# Nanobody substitutions against a Lacticaseibacillus XRE family regulator

The target is an XRE family transcriptional regulator from Lacticaseibacillus, or possibly one domain of it.

Target sequence: MAEKDQISAFSREIIDFQRKNHLTDTEMALNSHVSVEHIHNIKSMREMPDSSVVATLKDYMEHKPSGK

The site combines helical residues, including I7, S8, R12, I15, R19, K43 and S44, with two loop stretches, E3 to D5 and M45 to M48.

The binder is a 125-residue nanobody that starts as: EVQLLESGGGEVQPGGSLRLSCAASGFTFDDYASSWYRQAPGKQREWVSTIFLNGGTTYAESVKGRFTISRDNAKNTLYLQMSSLRAEDTAVYYCAKYSLERDPETGDHDLKVYWGQGTLVTVKP

Folding the sequences together gives this model.
């Protein structure tokens, strides 16, 4: 399916990043400085994420190396 | 078992209104976001609207101001109120429910989407 809202696409982006880099929510939270709760809520699509949280996570994923 | 059943589709004149319903069994709509999608003949399925657990809503630009997504947790039903319908709104409309699940083969989490079978909306020329 190519037609997704931006938020489901972002959830899948986080999931794919964690799988590629072998990261748990806790490890991603520590590395990105975004709370575990925010990461979980975005991945599960429980609420619309705050734009600053989205920007922080996108910057982290674009600029952080794998596996660590 | 999770099942989604859409209803309310049909033929309508341009400018008309319809309300689509999606009844759920095997789960409730109060866990994760739910969406409406549509697929017109010869096109890819496209996103229409999402309602989040906290009640927030988002819409595709092509439907803003004309469509309203809502949820009735007591009836376990998702709705799409459509008004000012146009020929380009002709499509099969699908209800979607998201769930974050663990893949039993890999152990990784994935965002799963459960789909209904769809209900056809035809806006006559």
């Amino acid at each position: 399916m190519a037609e997704k809202d931006q938020i489901s696409a972002f959830s899948r982006e986080i999931i794919d990043f964690q799988r590629k880099n072998h990261l748990t929510d806790t490890e991603m939270a520590l590395n990105s400085h975004v709370s575990v709760e925010h990461i979980h809520n975005i991945k599960s699509m429980r609420e619309m994420p705050d734009s600053s949280v989205v920007a922080t996570l996108k910057d982290y994923m674009e600029h952080k190396p794998s596996g660590k | 078992e999770v099942q989604l059943l859409e209803s309310g589709g049909g033929e309508v004149q341009p400018g008309g209104s319809l309300r689509l319903s999606c009844a759920a069994s095997g789960f409730t709509f109060d866990d994760y976001a739910s969406s409406w999608y549509r697929q017109a003949p010869g096109k890819q399925r496209e996103w229409v609207s999402t309602i989040f657990l906290n009640g927030g809503t988002t819409y595709a630009e092509s439907v803003k101001g004309r469509f309203t997504i809502s949820r009735d947790n007591a009836k376990n039903t998702l709705y799409l109120q459509m008004s000012s319908l146009r020929a380009e709104d002709t499509a099969v409309y699908y209800c979607a429910k998201y769930s974050l699940e663990r893949d039993p083969e890999t152990g990784d989490h994935d965002l799963k989407v459960y789909w209904g079978q769809g209900t056809l909306v035809t806006v006559k020329p």

Numbering is sequential along each chain. Every structure and binding effect described here is computed, not measured. Each trial modifies the best design so far, called the template.

## CDR1 and CDR3

Trial 1 changes S to K at position 35 in CDR1, where serine only grazes target D5. Predicted binding stays about where it was, and the template is kept. The lysine forms a salt bridge with target D5, hydrogen bonds to S8 and touches M45. The cost of partly burying a charge may cancel these gains.

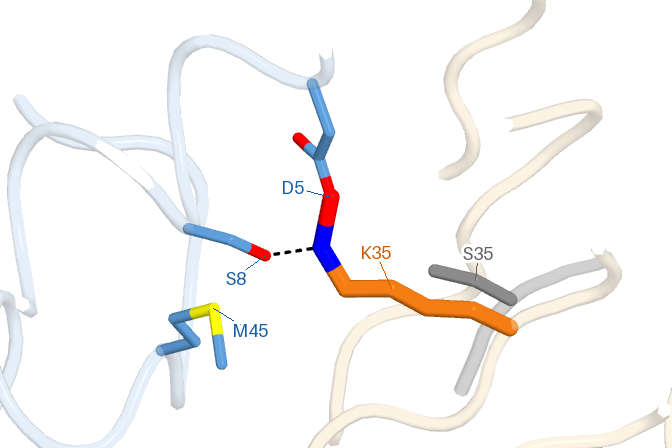
S to K at position 35 beside target D5, S8 and M45, with the old side chain gray, the new one orange and target residues blue. In every panel, a dashed line is a polar contact in that particular model; some don't hold up in repeat predictions, and the text doesn't count them.

Trial 2 changes D to E at position 110 in CDR3, which brushes target R12 and I15. The target is expected to find this an essentially unchanged partner, so D110 stays. The longer acid reaches target R19, but a salt bridge competing with water may be worth little.

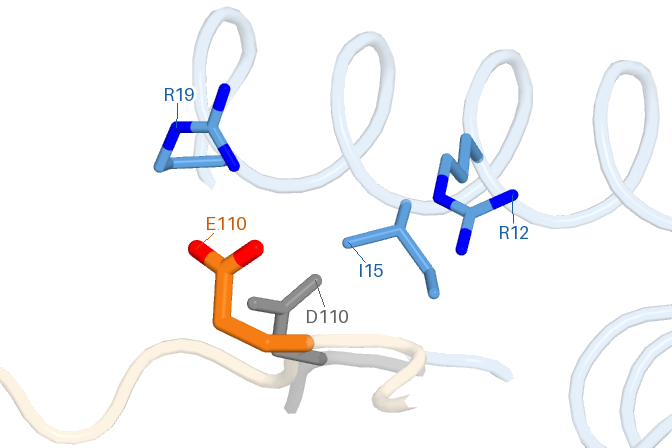
D to E at position 110, with target R12, I15 and R19.

Trial 3 combines D to E at position 108 with L to W at position 111. Binder D108 skims target R19, while binder L111 rests against target S8, R12 and M45 and makes a backbone hydrogen bond to R12. Modelled recognition is poorer than in the template. No reliable pose emerges; tryptophan may be too bulky, but the two substitutions cannot be separated.

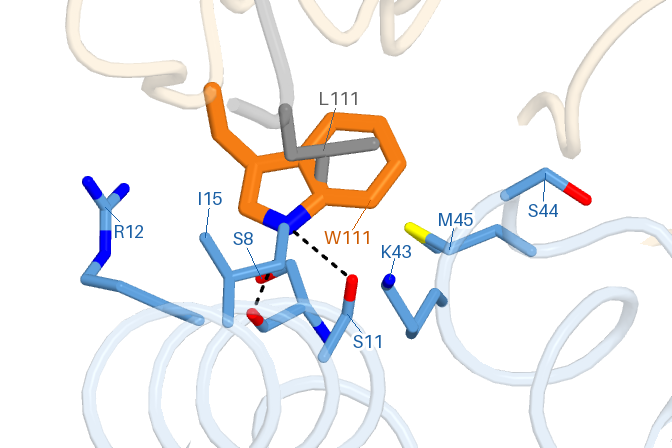
L to W at position 111, with target residues including S8, R12 and M45.

Trial 4 changes only that leucine, L to V at position 111. The substitution is predicted to destabilize the complex, so L111 stays. The pose is again uncertain, but losses with both a smaller and a larger residue suggest that leucine's size suits this spot.

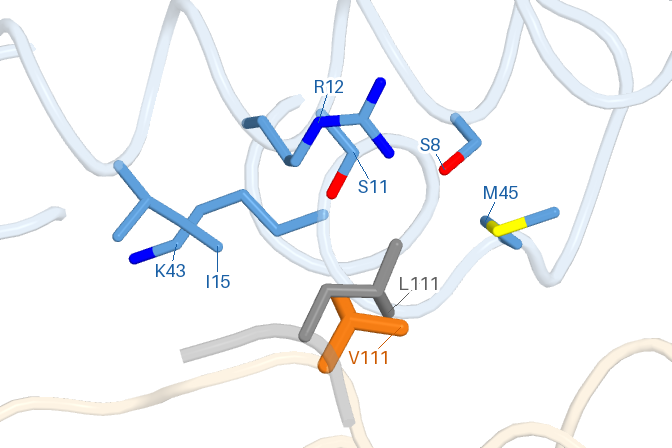
L to V at position 111, with target residues including S8, R12 and M45.

## Around the target's M45 to M48 loop

Trial 5 changes F to E at position 52 in CDR2, where the ring lies against target I7, E47 and M48. Predicted binding gets worse. There is no dependable pose to inspect, though an acid plausibly fits badly beside two hydrophobic side chains and another acid.

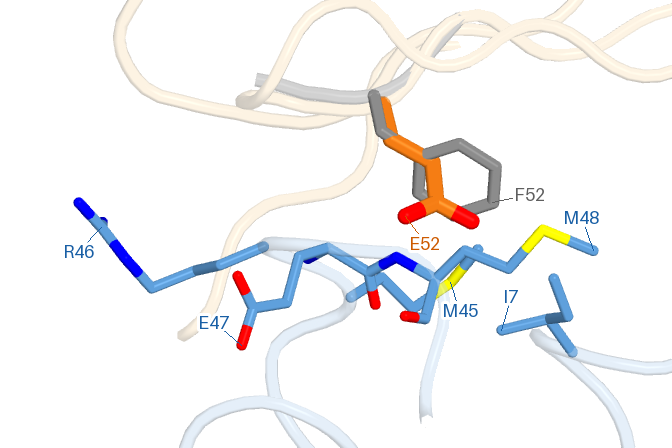
F to E at position 52, laid onto the template's pose, with target I7 and M45 to M48.

Trial 6 pairs A to M at position 33 with D to T at position 108. Binder A33 touches target M45 and shares a backbone hydrogen bond with it; binder D108 hardly reaches target R19. The target is expected to find this a looser partner. The variant cannot be placed reliably, and crowding by methionine is only one possible cause.

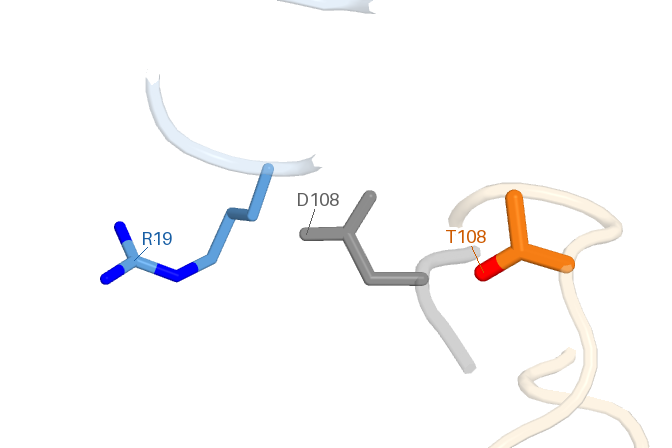
D to T at position 108, laid onto the template's pose, with target R19.

Trial 7 makes T to Y at position 50 and H to I at position 109. The threonine hydrogen bonds to target D5, and the histidine grazes target I15. Computed recognition about equals that of the template, which is kept. The tyrosine leans on target I7 and M45, while the isoleucine makes only glancing contacts. Binder Y37 now hydrogen bonds to target D5, so gains and losses may balance.

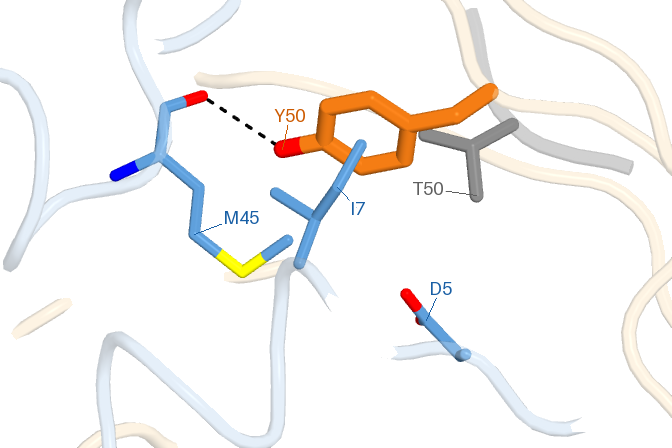
T to Y at position 50, with target D5, I7 and M45.

Trial 8 changes L to V at position 53, which contacts target R46 and pairs with its backbone. The substitution is predicted to stabilize the complex, and V53 enters the template. Valine keeps both contacts and adds a backbone hydrogen bond with target M45. Its beta-branched side chain may favor the extended shape that such pairing needs.

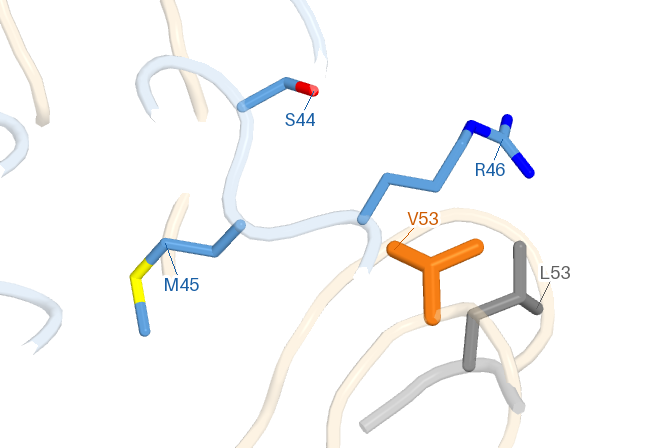
L to V at position 53, with target S44, M45 and R46.

Trial 9 changes G to K at position 56, which has no consistent target contact. Modelled binding gets worse. The lysine reaches target M48, but binder V53 and N54 lose backbone hydrogen bonds to target M45 and R46, respectively. New contacts from CDR1 apparently fail to compensate.

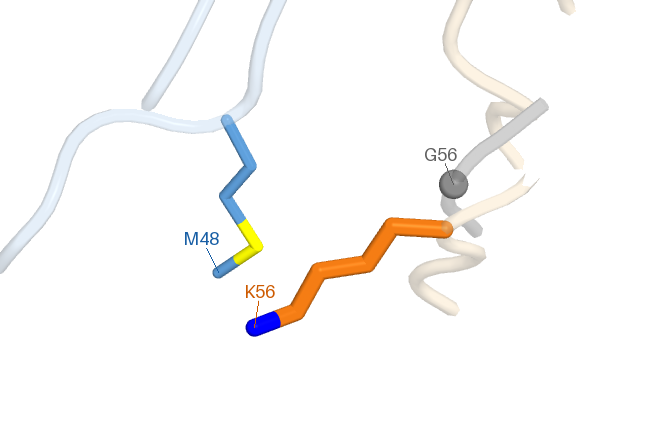
G to K at position 56, with target M48.

Trial 10 changes F to W at position 52, where phenylalanine now touches target I7, M45, E47 and M48. The expected result is a looser partner for the target. Tryptophan meets the same residues, but binder V53 loses its backbone bond to target M45, and binder W47 leaves target K4 and D5. The larger ring may push its neighbors out of place.

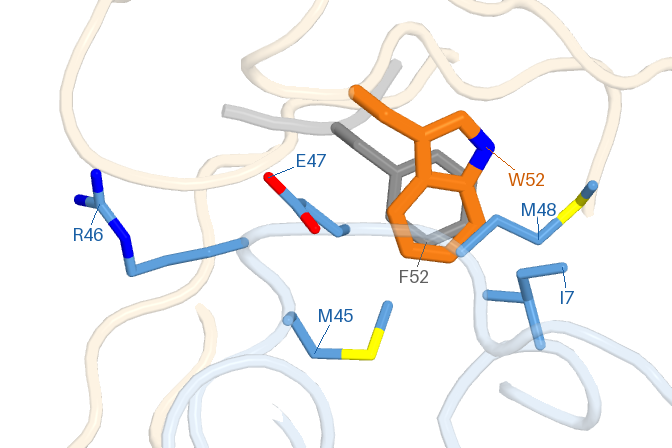
F to W at position 52, with target I7 and M45 to M48.

Trial 11 combines V to L at position 53 with D to F at position 108. The valine pairs with the backbone of target M45 and R46, and the aspartate now forms a salt bridge with target R19. Predicted recognition roughly matches the template, which stands. Leucine keeps both backbone bonds, so they do not strictly require valine. Phenylalanine lies against target R19 and might offset a cost of leucine, but it is not tested alone.

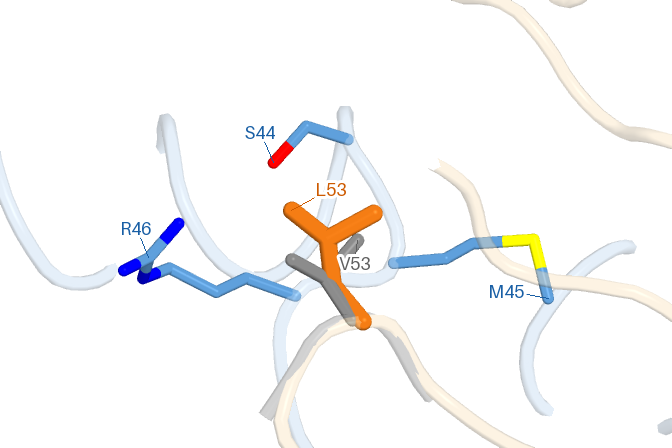
V to L at position 53, with target S44, M45 and R46.

Trial 12 makes V to E at position 53 and N to F at position 54. Together the old residues pair with the backbone of target M45 and R46, and the asparagine touches target E47. The substitutions destabilize the modelled complex. Glutamate gains a salt bridge to target R46 but loses the M45 backbone bond, while phenylalanine touches target N41, R46 and E47. Binder W47 again leaves target K4 and D5, suggesting a shifted fit that either substitution could cause.

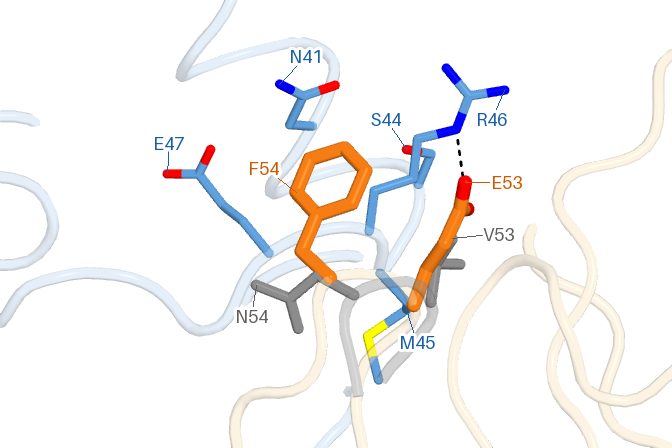
V to E at position 53 and N to F at position 54, with target N41 and S44 to E47.

## The target's helices and adjoining loop

Trial 13 combines G to K at position 56 with H to E at position 109. The glycine has no regular contact, and the histidine now makes a backbone hydrogen bond to target R19. Predicted binding gets better, and both substitutions enter the template. The glutamate keeps that bond and adds a salt bridge with target K43, despite lying near target D25; the lysine again touches target M48. Since the lysine alone is unfavorable on the same template, the credit goes to the glutamate, probably through its charge pairing.

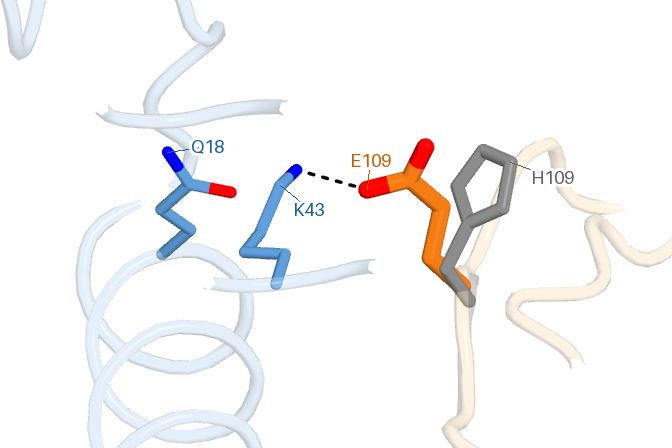
H to E at position 109, with target Q18 and K43.

Trial 14 changes L to S at position 100 in CDR3, which nestles against target I15, K43 and S44. The target is expected to find this a looser partner. Of those contacts, serine keeps only S44, probably because it is too small and polar to cover the nonpolar surface.

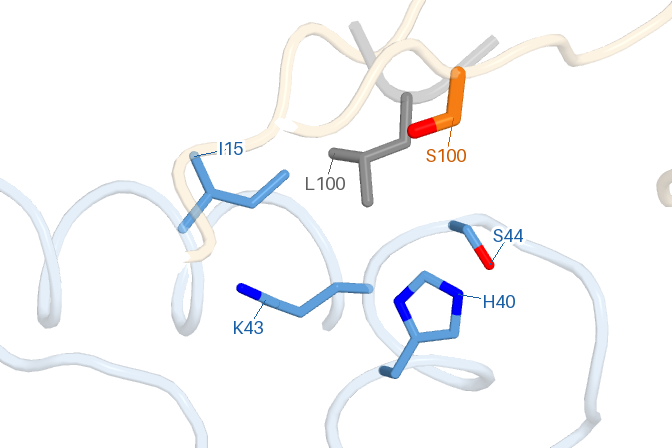
L to S at position 100, with target I15, H40, K43 and S44.

## CDR2 beside target M48

Trial 15 changes K to Q at position 56, where lysine rests on target M48. Computed recognition is about equal to the template's, so K56 stays. Glutamine keeps the contact and hydrogen bonds to the M48 backbone, while binder N54 regains target R46 and E47. The contacts do not explain the lack of benefit.

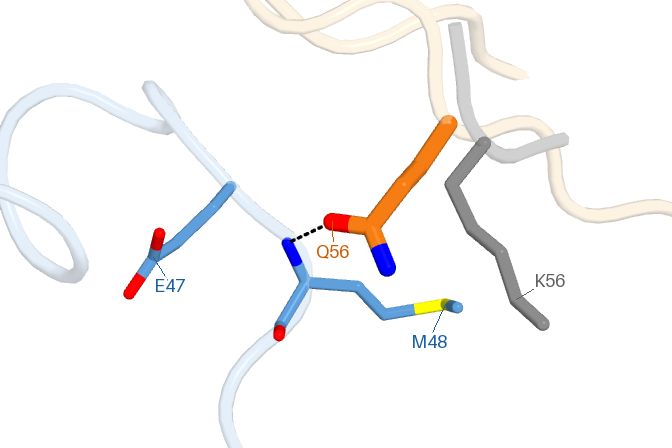
K to Q at position 56, with target E47 and M48.

Trial 16 changes F to V at position 52, removing the ring that touches target I7, M45, E47 and M48. The substitution is predicted to stabilize the complex and is kept. Valine contacts target R46, E47 and M48. The backbone pairing shifts, with binder V53 moving from target R46 to M45 and binder N54 taking up target R46. Given the results with glutamate and tryptophan, a small nonpolar residue may let CDR2 settle best against this loop.

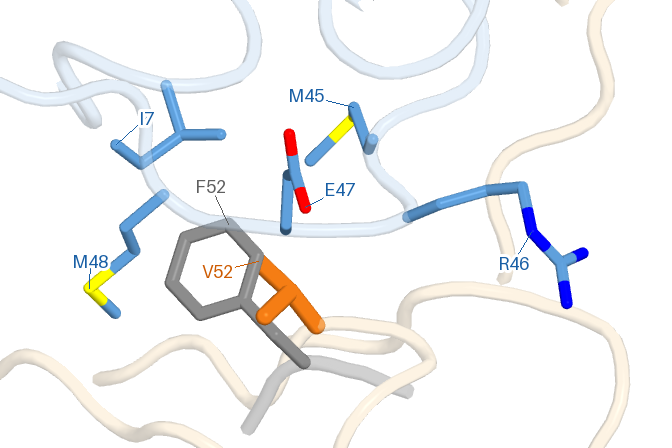
F to V at position 52, with target I7 and M45 to M48.

## The whole interface

The best design carries V52, V53, K56 and E109, and its predicted binding is far better than that of the start.

Final sequence: EVQLLESGGGEVQPGGSLRLSCAASGFTFDDYASSWYRQAPGKQREWVSTIVVNGKTTYAESVKGRFTISRDNAKNTLYLQMSSLRAEDTAVYYCAKYSLERDPETGDEDLKVYWGQGTLVTVKP

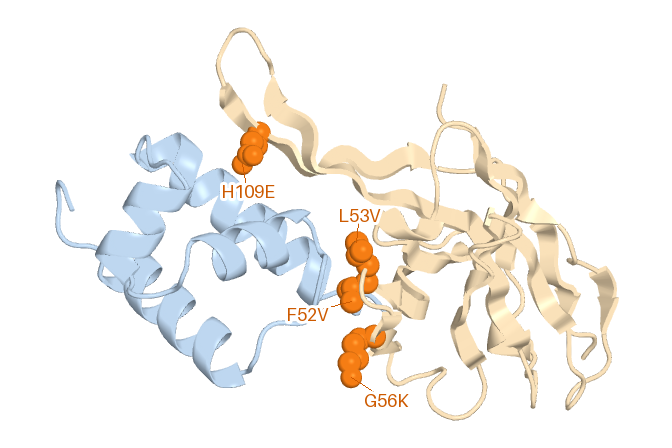
The final complex, with the target pale blue, the binder pale orange and side chains that differ from the start as orange spheres.

The predictions favor a CDR2 whose positions 53 and 54 pair with the backbone of target M45 and R46, with compact nonpolar side chains at binder positions 52 and 53. In CDR3 they favor leucines at 100 and 111 against the target's helices, and an acid at 109 facing target K43. Binder A33, W47, T50 and Y98 complete the interface around target M45 and D5, while binder K56 shows no benefit of its own.

The predictions argue against an acid or a larger ring at binder position 52, and against shrinking either leucine. Extra salt bridges from binder positions 35 and 110 bring no clear computed gain, so a new contact is best judged alongside what happens to the rest of the interface.